Antibody Fv designs against the addiction module toxin RelE

The Fv covers a surface of RelE made of loops and parts of helices and strands, rich in lysine and histidine, with a few acidic and nonpolar side chains among them.

RelE sequence: MFVLKPTNQFDKDIKLMKKRSAKNINLIKDFLFKLEIDGVSGIDKKHRPHKLVGNYKDNWEAHIKPDLLIIWFEITEEKEIILLRVGTHSDLF

Starting Fv: VH: QVQLVQSGAEVKKPGASVKVSCKAFGYTFTDSYIHWVRQAPGQGLEWVGWIEADAGGTNYAQKFQGRVTMTRDTSISTAYMELSRLRSDDTAVYYCARQLLKNAYFDIWGQGTMVTVSS VL: DIQMTQSPSSVSASVGDRVTIACRASESIDDSLNWYQQRPGKAPQLLIYAATNLHSGVPSRFSGSGSGTDFTLTINSLQPEDFATYYCQQYDELPLTFGGGTKLEIK

All structures and binding outcomes here are a model's predictions, not measurements. Numbering is sequential along each chain. Each design alters the current lead, initially the starting Fv.

The first change is heavy-chain L101->K, at a CDR-H3 leucine that rests against RelE F93. Predicted affinity is about the same, and leucine stays. The lysine only grazes RelE H89 and F93, while heavy-chain N59 gains a hydrogen bond to the RelE K46 backbone. Either the leucine's packing matters little or the new bond offsets its loss.

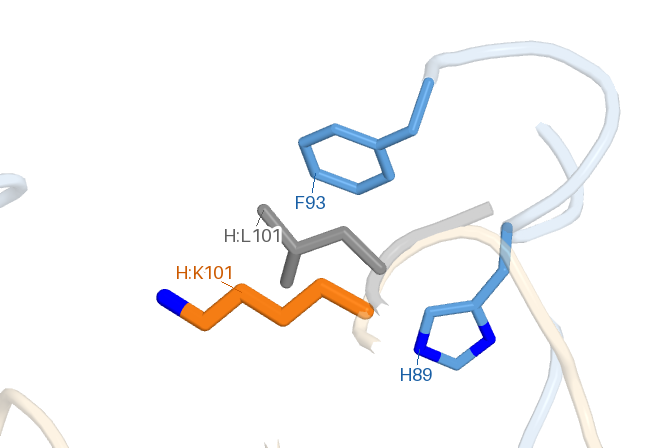
Heavy-chain L101->K beside RelE H89 and F93, with the old side chain gray, the new one orange and target residues blue. Here and below, any dashes link polar atoms that lie close in one sampled model; the text counts only contacts that most of the models share.

Heavy-chain Y33->N replaces a CDR-H1 tyrosine that packs against and hydrogen-bonds to RelE H63 and H89. The design underperforms in silico. Its placement on RelE is uncertain, but asparagine is probably too short to span both histidines.

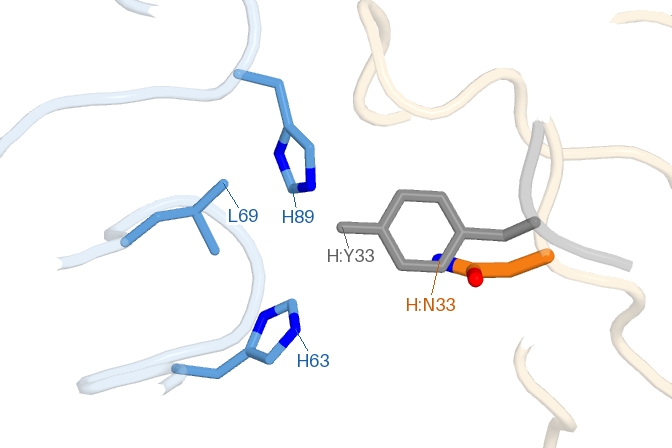
Heavy-chain Y33->N with RelE H63, L69 and H89.

Heavy-chain Q99->S shortens a CDR-H3 glutamine that just brushes RelE H89. Predicted affinity falls. No reliable bound structure emerges, and so faint an original contact does not explain the loss.

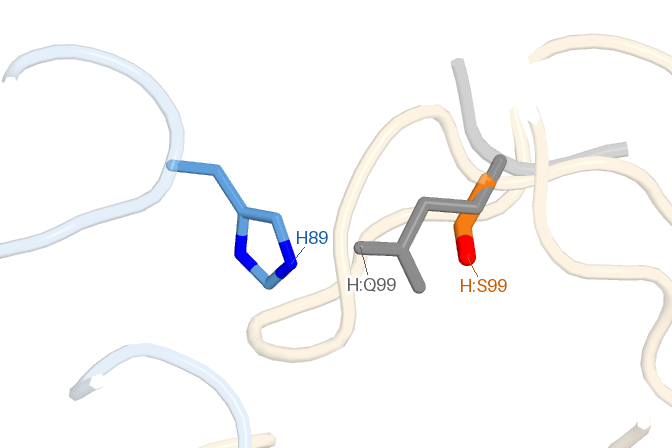
Heavy-chain Q99->S overlaid on the earlier pose, near RelE H89.

In CDR-H3, heavy-chain K102->Q alters a lysine lying against RelE F93. The score holds about level, and lysine stays. Glutamine also lies against F93, suggesting that a long, flexible polar side chain serves here with or without a charge.

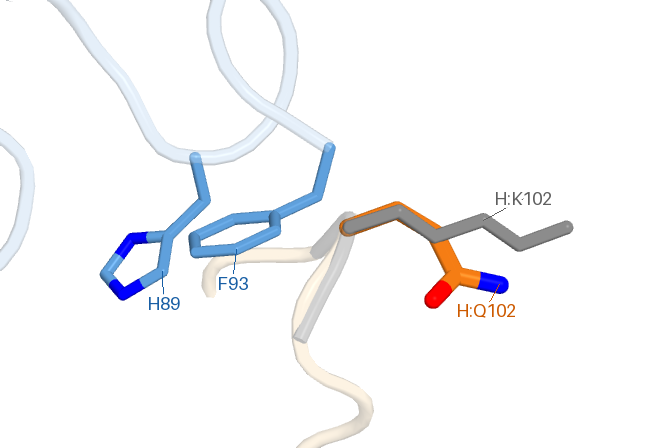
Heavy-chain K102->Q with RelE H89 and F93.

Heavy-chain G57->V adds a side chain to a CDR-H2 position with no consistent target contact. Predicted affinity rises, and this becomes the current lead. Valine packs against RelE R48 and H50, while heavy-chain E52 gives up its own packing on H50. The small nonpolar group likely fills space that glycine leaves empty.

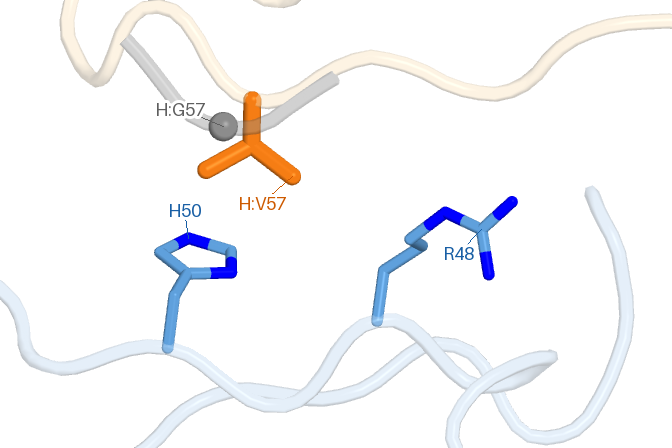
Heavy-chain G57->V with RelE R48 and H50.

Heavy-chain Y33->V puts valine in place of the tyrosine engaging RelE H63 and H89. The design is far inferior by the score, and the model cannot place it with confidence. Valine has neither a ring nor a hydroxyl, so both packing and hydrogen bonding presumably suffer.

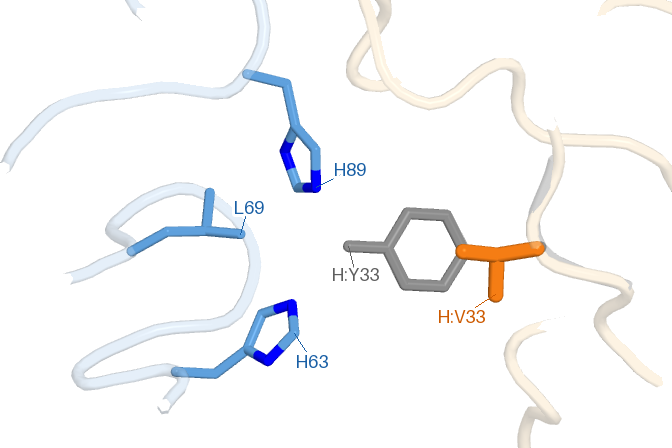
Heavy-chain Y33->V overlaid on the earlier pose, with RelE H63, L69 and H89.

Heavy-chain V57->E exchanges the valine touching RelE R48 and H50 for an acid. Predicted affinity falls sharply. The geometry is uncertain. Although glutamate could in principle pair with R48, it may instead crowd negative charge near RelE E61 and heavy-chain E52 while giving up nonpolar contact.

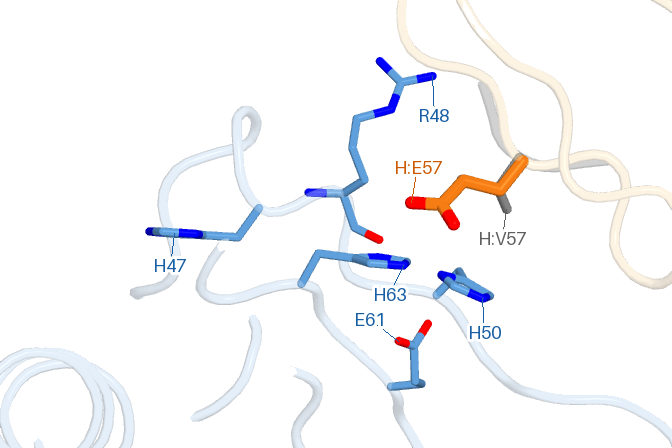
Heavy-chain V57->E with RelE R48, H50, E61 and H63.

With heavy-chain Y33->T, threonine replaces the tyrosine bonded to RelE H63 and H89. This underperforms badly in silico and yields no dependable structure. A hydroxyl alone appears insufficient: like asparagine and valine, threonine lacks the reach and flat surface of the ring.

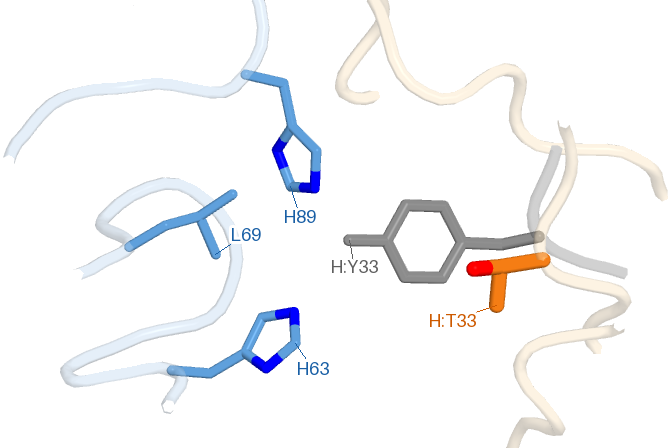
Heavy-chain Y33->T with RelE H63, L69 and H89.

Heavy-chain K102->I sets a branched hydrophobic residue where lysine meets RelE F93. Predicted affinity falls steeply, and the binding mode is unresolved. Since glutamine is tolerated, lost charge is an unlikely cause; branching near the backbone or loss of the polar tip is more plausible.

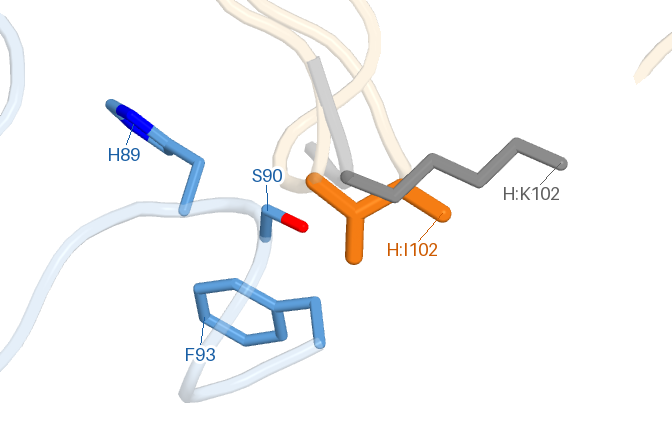
Heavy-chain K102->I overlaid on the earlier pose, with RelE H89, S90 and F93.

Heavy-chain L101->Y swaps the leucine against RelE F93 for an aromatic residue. By the score it is inferior to the current lead. Tyrosine still touches F93, but heavy-chain N59 loses its packing on RelE R48, so the larger ring may shift how the Fv sits.

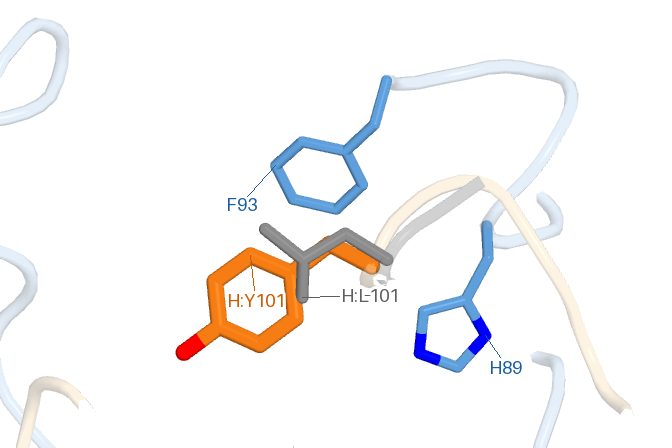
Heavy-chain L101->Y with RelE H89 and F93.

Heavy-chain K102->W brings tryptophan to the lysine's contact with RelE F93. The design underperforms by a wide margin in silico, with no trustworthy bound arrangement. Together with isoleucine, this suggests that the position suits slender, polar-tipped side chains better than bulky hydrophobic ones.

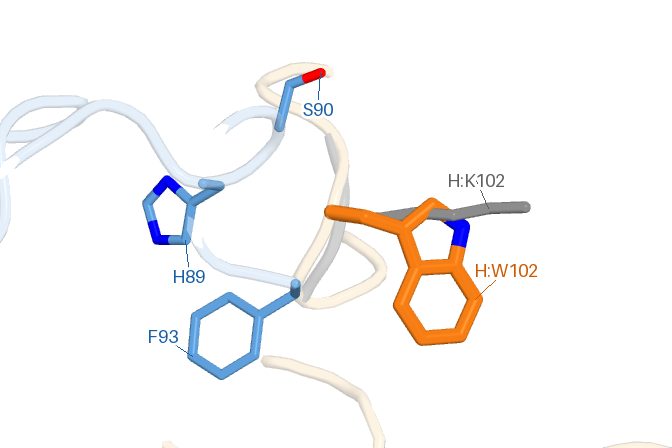
Heavy-chain K102->W with RelE H89, S90 and F93.

Heavy-chain E52->K reverses the charge of a CDR-H2 residue that hydrogen-bonds to RelE H50 and lies near RelE E61. It outperforms the current lead in silico and takes its place. Lysine keeps a bond to H50 and forms a salt bridge with E61, although heavy-chain W50 loses contact with RelE P66. Turning repulsion into attraction likely accounts for the gain.

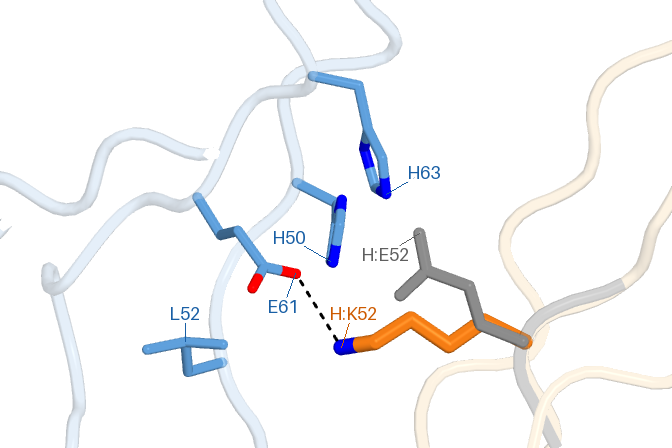
Heavy-chain E52->K with RelE H50, L52, E61 and H63.

Light-chain D30->Y changes a CDR-L1 aspartate that lightly touches RelE S21 and K23. There is a large fall in predicted affinity, and the modelled placement is unreliable. Those marginal contacts explain little, though the acid may offer longer-range attraction to K23, or tyrosine may not fit.

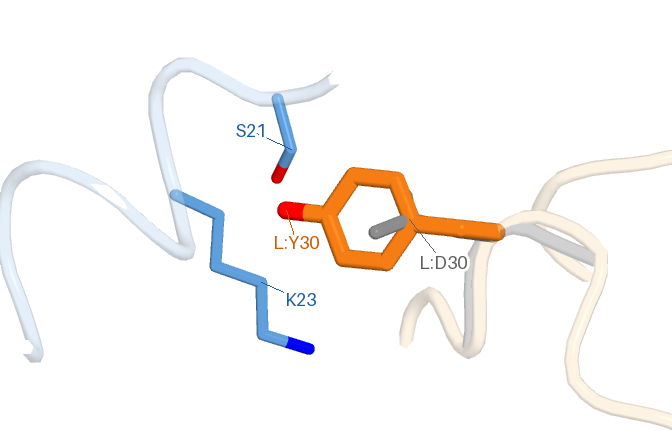
Light-chain D30->Y overlaid on the earlier pose, with RelE S21 and K23.

Heavy-chain D54->Y replaces a CDR-H2 aspartate resting on RelE V53. The design is inferior by the score. Tyrosine keeps that packing and adds a hydrogen bond to the V53 backbone, while heavy-chain K52 gains packing and a hydrogen bond with RelE H63. These added contacts leave the decline unexplained.

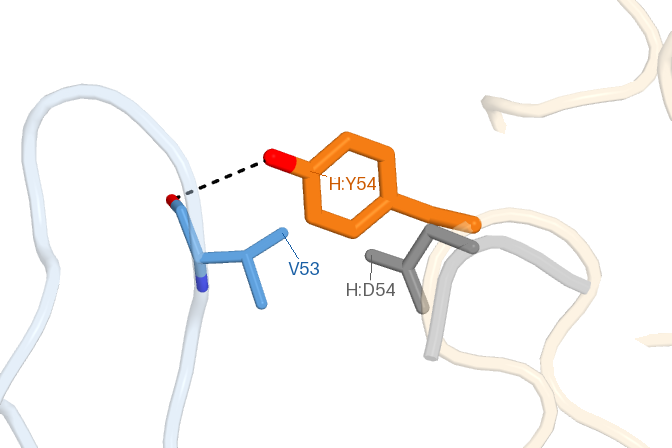
Heavy-chain D54->Y with RelE V53.

Heavy-chain L101->H substitutes histidine for the leucine next to RelE F93. Predicted affinity is essentially unchanged, so leucine remains. Histidine preserves the F93 contact and, being smaller than tyrosine, may be easier to accommodate.

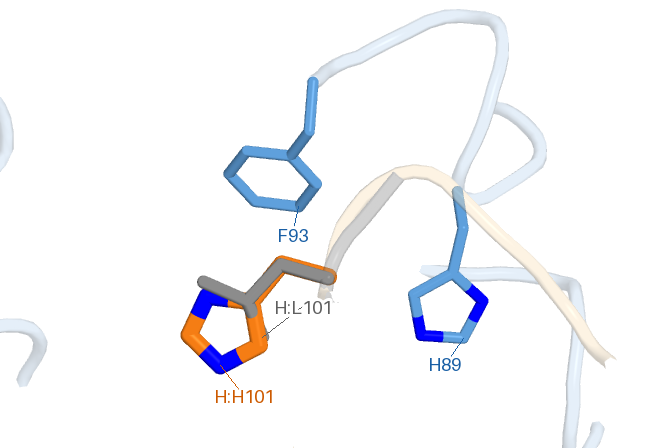
Heavy-chain L101->H with RelE H89 and F93.

Light-chain L94->W enlarges a CDR-L3 residue that sits against RelE P66. The design is far superior by the score and becomes the current lead. Tryptophan packs against the same proline, so no new partner explains the gain. Aromatic faces often stack well on proline rings, and the broad indole may cover P66 more fully.

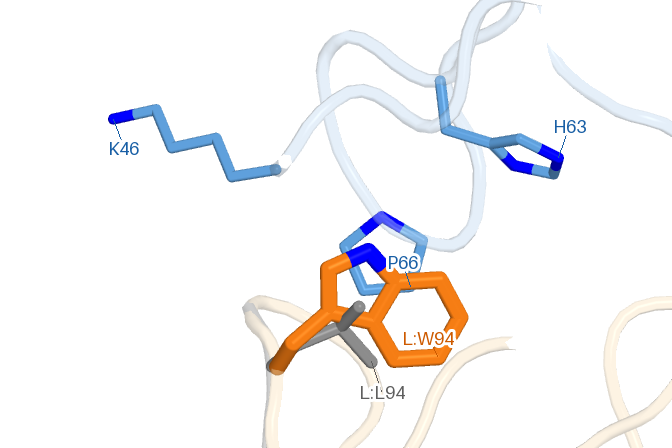
Light-chain L94->W with RelE K46, H63 and P66.

The best design overall carries heavy-chain E52->K + heavy-chain G57->V + light-chain L94->W. Its predicted affinity is far above that of the starting Fv, and its interface is modelled with confidence.

Final Fv: VH: QVQLVQSGAEVKKPGASVKVSCKAFGYTFTDSYIHWVRQAPGQGLEWVGWIKADAGVTNYAQKFQGRVTMTRDTSISTAYMELSRLRSDDTAVYYCARQLLKNAYFDIWGQGTMVTVSS VL: DIQMTQSPSSVSASVGDRVTIACRASESIDDSLNWYQQRPGKAPQLLIYAATNLHSGVPSRFSGSGSGTDFTLTINSLQPEDFATYYCQQYDEWPLTFGGGTKLEIK

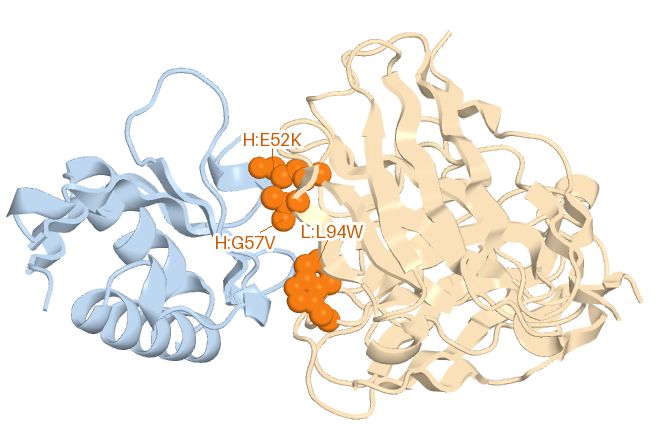
The whole final complex, with RelE pale blue, the Fv pale orange and side chains that differ from the start as orange spheres.

Against this surface, the predictions favor tyrosine at heavy-chain 33 to meet RelE H63 and H89, lysine at heavy-chain 52 to pair with RelE E61, a small nonpolar residue such as valine at heavy-chain 57 beside RelE H50, and tryptophan at light-chain 94 over RelE P66. Next to RelE F93, heavy-chain 102 suits flexible, polar lysine or glutamine, while heavy-chain 101 accepts leucine, lysine or histidine. Light-chain D92 forms salt bridges with RelE K23 and K65 in both the starting and final models, though no design tests their worth.

The predictions disfavor short side chains at heavy-chain 33, acids at heavy-chain 52 or 57, bulky hydrophobic residues at heavy-chain 102, and tyrosine at heavy-chain 54 or 101. They also favor keeping heavy-chain Q99 and light-chain D30, even though both make only marginal contact with RelE.